Fitting a helical minibinder to a clostridial acetyltransferase

A protein surface that mixes aromatic and aliphatic side chains with charged groups poses a double problem: a binder must cover the nonpolar patches while leaving the polar groups either solvated or suitably paired. The site examined here, on a GNAT family N-acetyltransferase from Clostridia, was of this kind and was formed mainly by strands and loops. All structures and binding outcomes described here came from computation, not experiment.

The target sequence, possibly a single domain of the protein, was: MKGHELLEKLLQSYQAAFDITRPYDVEGDRYEAYAAFNVTSAKYVLVKKAELWRADCFEHTFFSCIDRLKAEDIQRFRGHIVSFIEPELVRNGEACTCENHMYTYITAVFISERGLTKEAEKAVRDFKFFKNYRLGLRGYAEARVLVFDMENRRVSGNRAARELVKGYEKVF

The starting minibinder, 82 residues long, was: GRSREQLERFRDALKPQIEELRKSGKRRHVDPNSPNFIQVVAHLREFVDDVDRLIEAFKRAPRKTAIRMLEKLLAAVEAALQ

Computed backbone of the complex, before any changes:
Amino acid sequence: MKGHELLEKLLQSYQAAFDITRPYDVEGDRYEAYAAFNVTSAKYVLVKKAELWRADCFEHTFFSCIDRLKAEDIQRFRGHIVSFIEPELVRNGEACTCENHMYTYITAVFISERGLTKEAEKAVRDFKFFKNYRLGLRGYAEARVLVFDMENRRVSGNRAARELVKGYEKVF
Amino acid sequence: GRSREQLERFRDALKPQIEELRKSGKRRHVDPNSPNFIQVVAHLREFVDDVDRLIEAFKRAPRKTAIRMLEKLLAAVEAALQ
């Protein structure tokens, strides 16, 4: 199976709960797709003067098809988080996340035709981005890196992606 | 139209699920097949229109965050019962 075929299958499974945009450019760099998951609590009328209950949860997932994953691809994703994804997509240009923010996952899904360099393997394994907002009162953002190695039929990722890796290992 | 009895049942469904998650040392996420979670979902559908994304958020949230979400929901239900 070629990497673009895997991408189509992944997006097909994502479209049930995610809003898909393709392609998606971040500062002149192209991702094959971007999948956005969000929930904003609905206004509940429990009594005539109902209290609003809100919990805001987000995921931003970026899909990239690459011939062979290198450490600079991982560093580029880190740069995108710091310069754009976290300030603009997570905080909407504000100093902090919204009042009812619970969590945001920022995920890169790299689909690599011919595996990873040793430097890339280390960069993926060691990847960490975690930002706490207002001492946790406004939740957190955490980055996950997930890699599909098409040549070797292996799934890998950073510590934050451990559950994703386990899930995909069962079916990849 | 929510009755007091519906709110009391929802409160009573939330508490066991919160306790289950607090004791779940092995799982990082909610167990979607747990009877406690199934009951919470059933009550969410009674109180919230169009809640499929919210249910998905509960399933996808890390265990500690799912606990916080449920505790916030429990507080809202208890406030409505006052």
């Amino acid at each position: 199976m070629k990497g673009h075929e895997l991408l189509e299958k992944l997006l097909q499974s994502y479209q049930a709960a995610f809003d898909i945009t393709r392609p998606y450019d971040v500062e002149g760099d192209r991702y094959e797709a971007y999948a956005a998951f969000n929930v904003t609590s609905a206004k509940y009328v429990l009594v005539k003067k109902a209290e609003l209950w809100r919990a805001d949860c987000f995921e931003h997932t970026f899909f990239s098809c690459i011939d062979r994953l290198k450490a600079e691809d991982i560093q580029r994703f880190r740069g995108h988080i710091v310069s754009f994804i976290e300030p603009e997509l997570v905080r909407n240009g504000e100093a902090c996340t919204c009042e009812n923010h619970m969590y945001t996952y920022i995920t890169a899904v790299f689909i690599s035709e011919r595996g990873l360099t040793k430097e890339a393997e280390k960069a993926v394994r060691d990847f960490k981005f975690f930002k706490n907002y207002r001492l946790g009162l406004r939740g957190y953002a955490e980055a996950r890196v997930l890699v599909f190695d098409m040549e070797n039929r292996r799934v890998s990722g950073n510590r934050a992606a451990r559950e994703l890796v386990k899930g995909y290992e069962k079916v990849f | 139209g929510r009755s007091r009895e519906q709110l009391e049942r929802f409160r009573d469904a939330l508490k066991p699920q919160i306790e289950e998650l607090r004791k779940s040392g092995k799982r990082r996420h909610v167990d979607p097949n747990s009877p406690n979670f199934i009951q919470v979902v059933a009550h969410l559908r009674e109180f919230v229109d169009d809640v499929d994304r919210l249910i998905e958020a509960f399933k996808r949230a890390p265990r500690k965050t799912a606990i916080r979400m449920l505790e916030k929901l429990l507080a809202a239900v208890e406030a409505a019962l006052q």

Each variant was made from, and compared with, the best design up to that point, termed the reference. Substitutions were always in the binder.

A57S altered a helix 3 alanine that rested against target Phe37 and Cys57 and made a backbone hydrogen bond to target Tyr103. Predicted binding was reduced. The variant could not be placed reliably on the target, perhaps because a hydroxyl was poorly accommodated in this largely nonpolar spot.

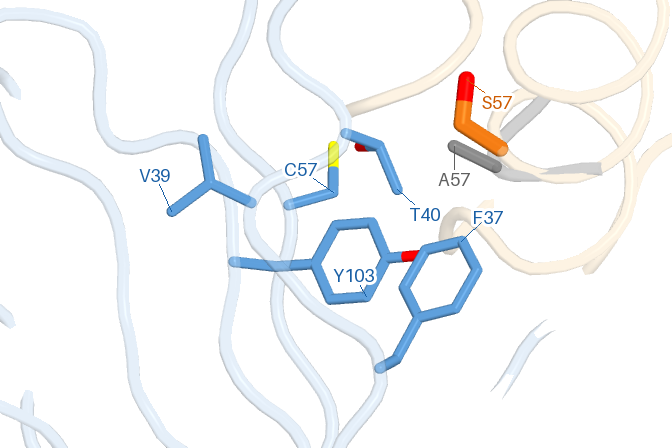
A57S near target Phe37, Cys57 and Tyr103, with the old side chain gray, the new one orange and target residues blue. Dashes in these pictures mark polar contacts in a single prediction; a bond that most other predictions lack is treated as absent in the text.

K72L and A76L were combined in helix 4, where Lys72 grazed target Trp53, Arg54 and Asn100, and Ala76 lay against Trp53. The pair left predicted binding essentially unchanged. Leu72 met target Met102 and Leu76 spanned target Leu46 and Trp53, so the added nonpolar contact apparently brought no net benefit.

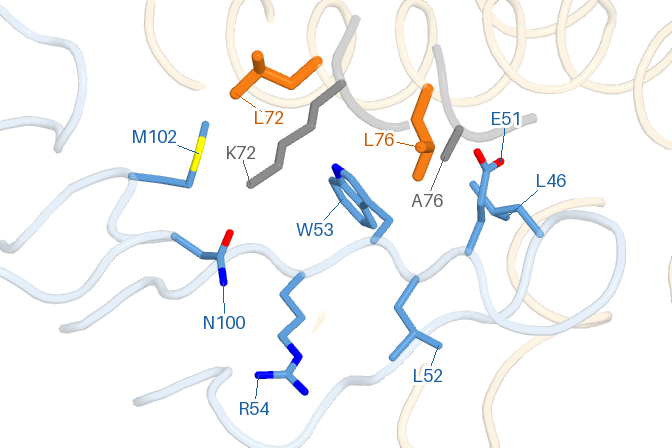
K72L and A76L beside target Leu46, Trp53 and Met102.

A79Y enlarged a helix 4 residue that had no persistent target contact. The calculation was indifferent to it. Tyr79 reached target Lys49, a gain possibly offset as binder Arg53 and Ala80 lost their respective contacts with target Val39 and Leu46.

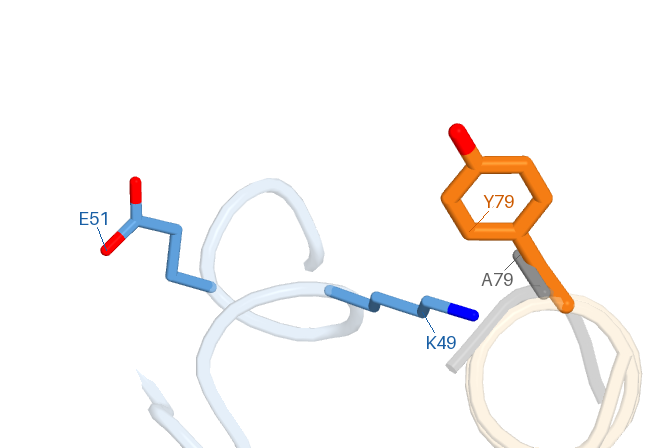
A79Y with target Lys49 and Glu51.

P62R replaced a proline, in the loop between helices 3 and 4, that leaned on target Tyr105. It was predicted to boost binding, and the variant became the reference. Arg62 lay against target Phe130 and Tyr140, with a backbone hydrogen bond to Tyr140 and a salt bridge to target Glu142. Neighboring contacts also shifted, binder Arg60 gaining a backbone hydrogen bond to Tyr105. Arginine probably suited this site because its long stem could cover aromatic rings while its charged tip reached a carboxylate.

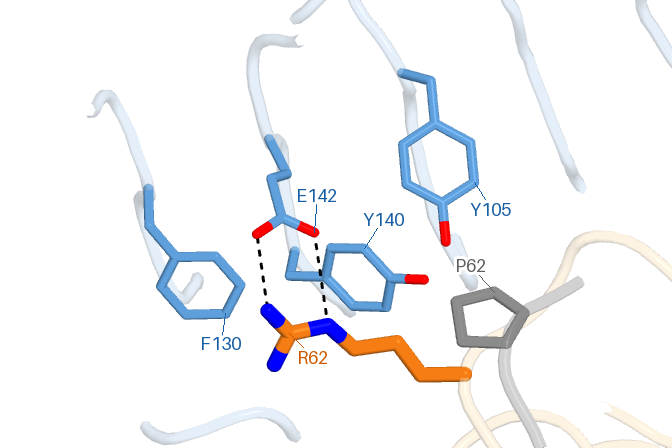
P62R among target Tyr105, Phe130, Tyr140 and Glu142.

F58P exchanged a helix 3 phenylalanine that touched target Trp53. The calculation strongly disfavored it, and no dependable complex emerged. Proline removed the aromatic ring and, lacking an amide hydrogen, may also have distorted the helix.

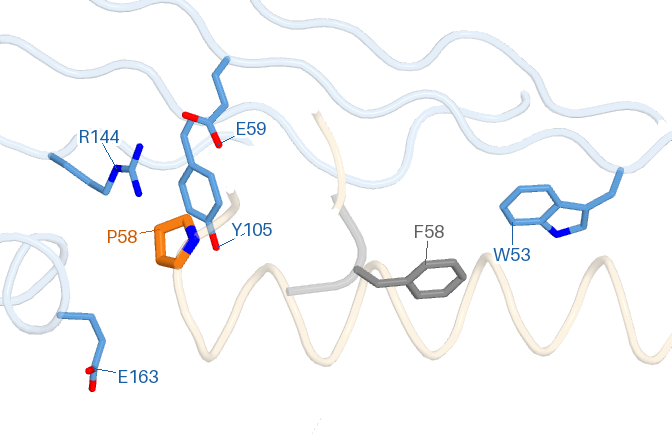
F58P overlaid on the reference pose, with target Trp53 and Tyr105.

R62A truncated the side chain that engaged target Phe130, Tyr140 and Glu142. Predicted binding was greatly reduced, and the binder's position became uncertain. A methyl group presumably could supply neither the reach nor the charge of arginine.

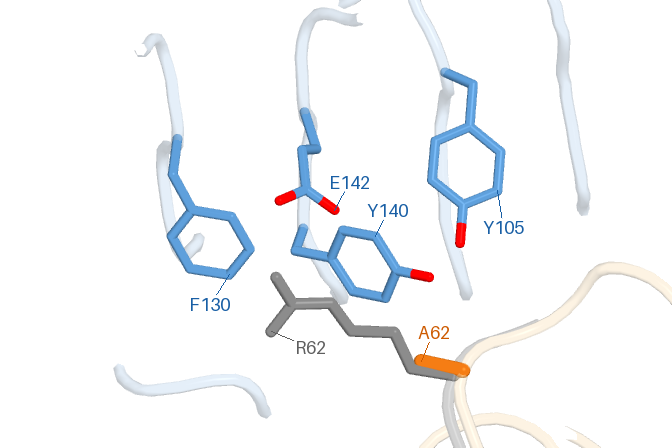
R62A overlaid on the reference pose, with target Phe130, Tyr140 and Glu142.

L73K put a charge where a helix 4 leucine contacted target Trp53. This was computed to be highly unfavorable. No reliable binding mode was found, plausibly reflecting the cost of stripping water from an ammonium group in nonpolar surroundings.

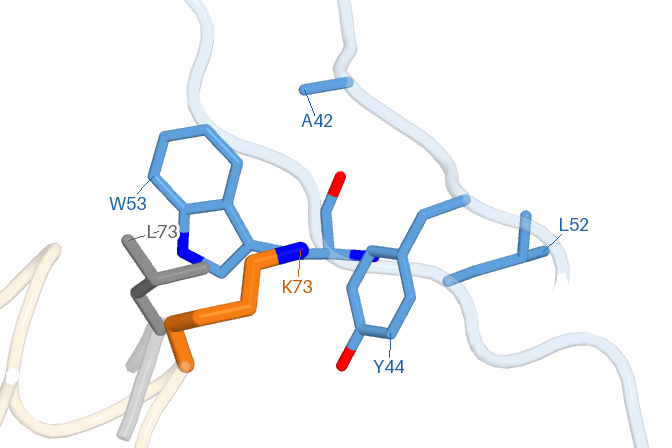
L73K overlaid on the reference pose, with target Tyr44 and Trp53.

A79N changed an alanine that, in this reference, just brushed target Glu51. Predicted binding stayed about the same. Asn79 formed a hydrogen bond to Glu51, while binder Leu54 parted from target Val39. A peripheral hydrogen bond may have been worth little more than the bonds to water it replaced.

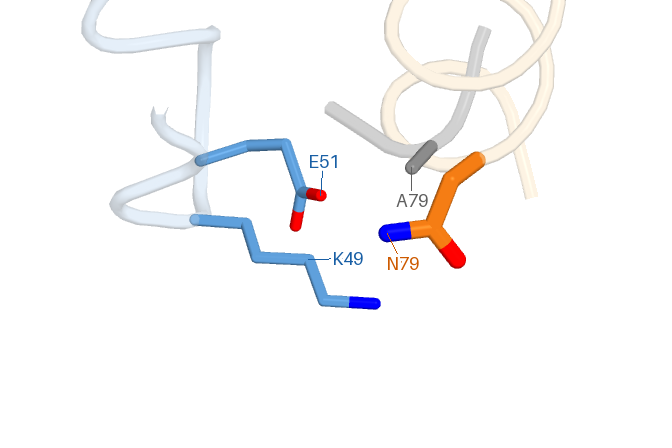
A79N with target Lys49 and Glu51.

A57G removed the methyl group then nestled among target Phe37, Val39 and Cys57. The substitution was predicted to diminish binding. Gly57 kept the backbone hydrogen bond to target Tyr103 but lost the packing, and may have loosened the helix. Together with the serine result, this suggested a preference for a small nonpolar side chain.

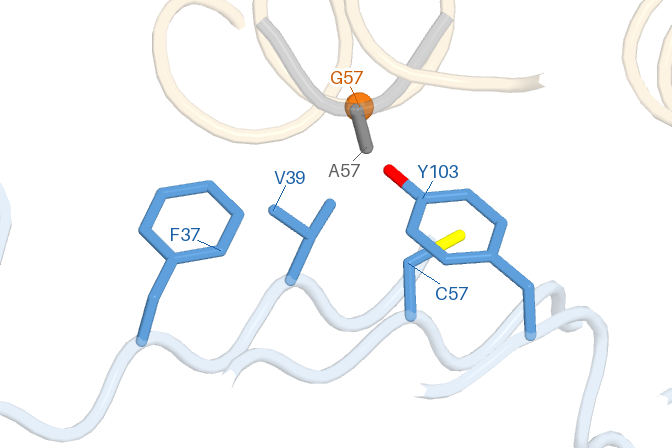
A57G beside target Phe37, Val39, Cys57 and Tyr103.

H29Y altered a loop residue in glancing contact with target Tyr105 and Glu163. It was favored by the calculation and carried forward. Tyr29 touched the same residues just as lightly, so the contacts did not explain the gain.

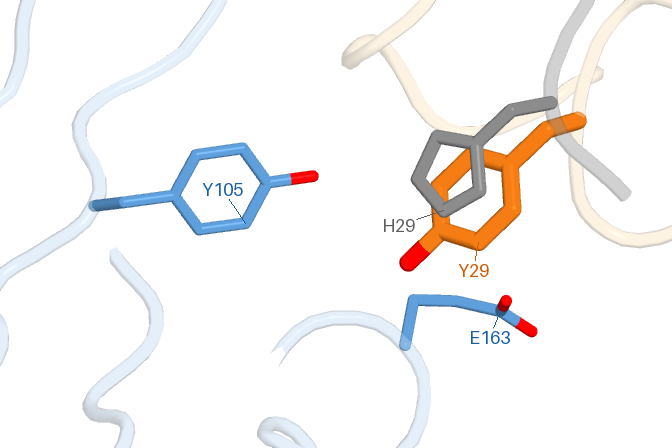
H29Y near target Tyr105 and Glu163.

L14I and E56L were introduced together. Leu14 in helix 1 had no regular target partner, and Glu56 in helix 3 only skimmed target Tyr103. Predicted binding was improved, and both entered the reference. Ile14 stayed off the interface, whereas Leu56 settled against target Phe37, and binder Ala57 traded packing with target Val39 for Tyr103. Replacing a carboxylate with hydrocarbon beside an aromatic ring was a plausible benefit, but neither substitution was tested alone.

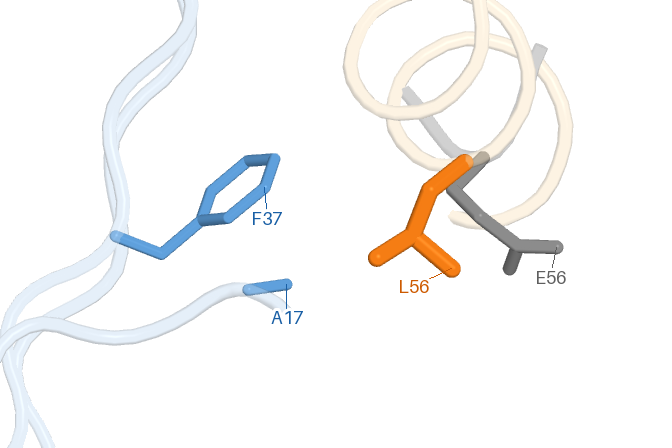
E56L with target Ala17 and Phe37.

K72R exchanged a lysine that by then hydrogen-bonded to target Asn100 and lay against target Met102. It was computed to be roughly neutral. Arg72 retained both interactions and added a hydrogen bond to the backbone of target Arg54. Elsewhere, binder Arg53 gained a salt bridge to target Asp19 and binder Arg68 lost packing with target Leu137. The additional polar contacts evidently did not tip the balance.

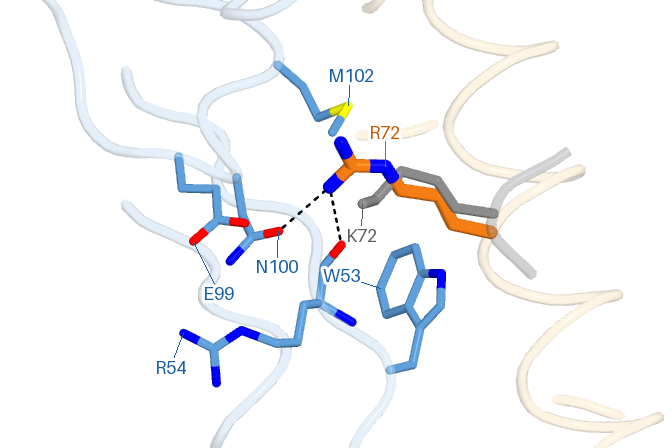
K72R near target Arg54, Asn100 and Met102.

R62I placed a branched hydrocarbon where arginine met target Phe130, Tyr140 and Glu142. It was predicted to diminish binding sharply. Ile62 preserved the aromatic contacts and the backbone hydrogen bond but not the salt bridge, and helix 4 lost contacts with target Cys57, Asn100 and Met102. As with alanine, the result pointed to the importance of the charge pair, although the helix 4 losses may have contributed.

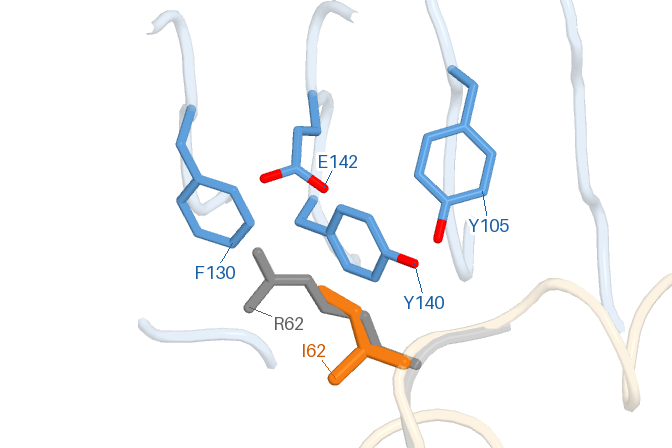
R62I among target Phe130, Tyr140 and Glu142.

R28E reversed the charge of a loop arginine lying close to target Arg159. There was no appreciable change in predicted binding. Glu28 made only marginal contact with target Arg162, suggesting that charges at this edge were largely screened by solvent. Losses of contact with target Phe130 and Asn100 elsewhere could also have masked a benefit.

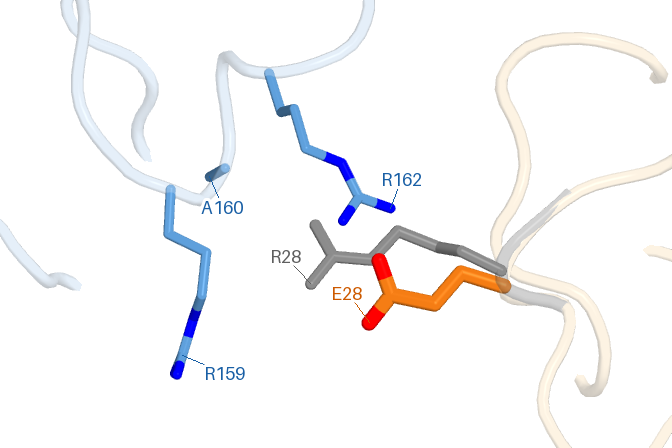
R28E near target Arg159 and Arg162.

F47Y added a hydroxyl to a helix 2 ring that sat against target Leu46. The variant was disfavored by the calculation. Tyr47 lost that contact and only grazed target Lys43 and Tyr44, perhaps because the ring shifted to keep its hydroxyl solvated.

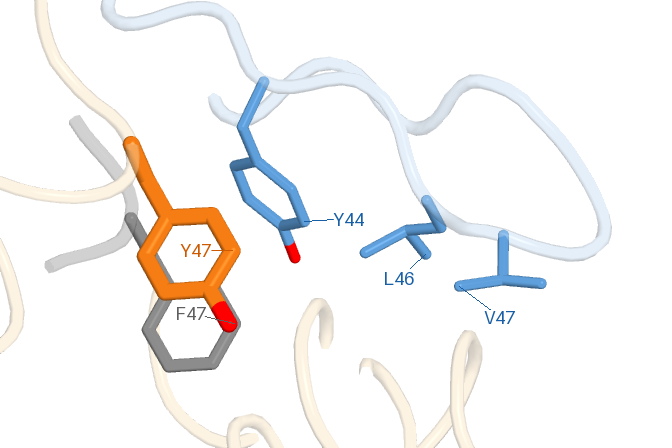
F47Y beside target Tyr44, Leu46 and Val47.

P16A, L70F and K72L were made jointly. Pro16 in helix 1 and Leu70 in helix 4 lacked consistent target contacts, while Lys72 engaged target Asn100 and Met102. The combination was computed to be favorable and became the reference. Leu72 now lay against target Trp53, which binder Ala76 no longer did, and Ala16 and Phe70 remained off the interface. Better helix stability or internal packing might have helped, but credit could not be assigned, particularly as K72L had earlier been part of a neutral pair.

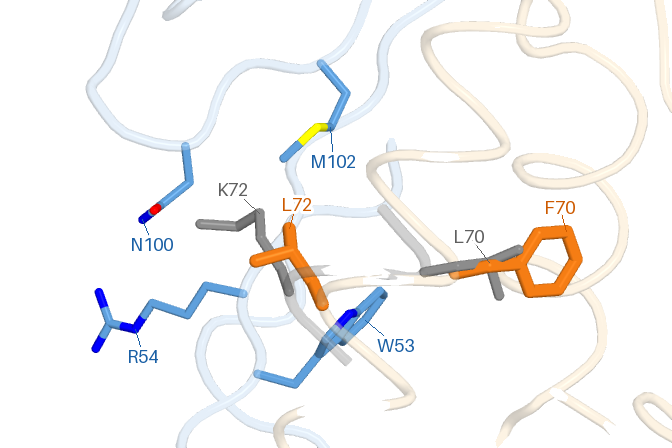
K72L and L70F with target Trp53, Asn100 and Met102.

R53H and R60L replaced two helix 3 arginines. Arg53 had hydrogen-bonded to the target backbone at Ala17 and Asn38, paired with target Asp19 and touched target Ala17, Phe37 and Val39. Arg60 had formed a salt bridge to target Glu59, near target Arg144, and a backbone hydrogen bond to target Tyr105. The double substitution reduced predicted binding. His53 retained only packing with Ala17 and Phe37, while Leu60 kept its backbone bond and met target Tyr103. The lost polar interactions were the likely cause, though the share of each position was unresolved.

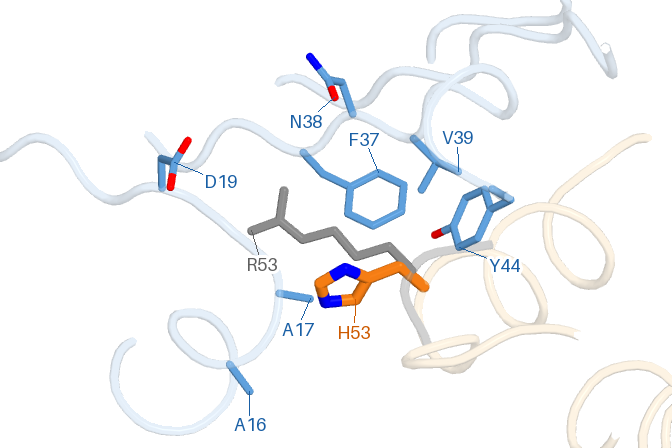
R53H near target Ala17, Asp19, Phe37 and Asn38.

L7F, L54H and R60K changed residues that contacted, respectively, target Val47, target Tyr44 and Trp53, and target Glu59 and Tyr105. This set was heavily disfavored by the calculation and yielded no trustworthy placement. A polar histidine against the aromatic patch was one possible cause, but added bulk at position 7 or altered charge geometry at position 60 could equally have mattered.

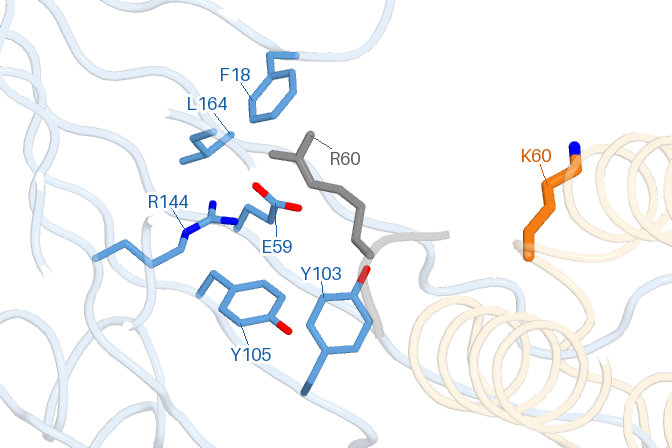
R60K overlaid on the reference pose, with target Glu59, Tyr105 and Arg144.

The best design overall carried L14I, P16A, H29Y, E56L, P62R, L70F and K72L. Its predicted binding was greatly improved over the start, and its interface was modelled with confidence. Its sequence was: GRSREQLERFRDAIKAQIEELRKSGKRRYVDPNSPNFIQVVAHLREFVDDVDRLILAFKRARRKTAIRMFELLLAAVEAALQ

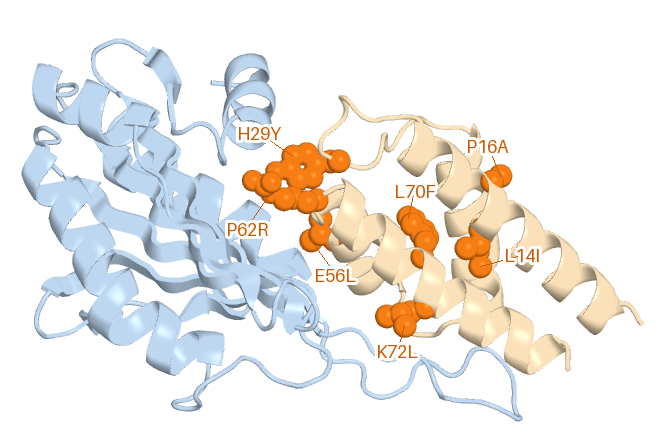
The final complex, with the target pale blue, the binder pale orange and side chains differing from the start as orange spheres.

Taken together, the predictions favored a binder whose helices 3 and 4 presented a nonpolar face flanked by arginines. The clearest preference was for arginine at binder position 62, lying across target Phe130 and Tyr140 and pairing with Glu142. Binder Arg53 and Arg60, opposite target Asp19 and Glu59, appeared worth keeping, although they were changed only in combinations. On the nonpolar face, the calculation preferred alanine at 57 against target Cys57, phenylalanine at 58 against target Trp53, and phenylalanine at 47 and leucine at 73 beside target Leu46. Leucines at binder positions 54, 56 and 72 fitted this pattern without being isolated, and tyrosine at 29 was favored for no evident reason. The predictions argued against adding hydroxyls or charge to that face, placing proline or glycine in helix 3, and giving up the salt bridges, while extra peripheral contacts at binder position 79 offered no computed advantage.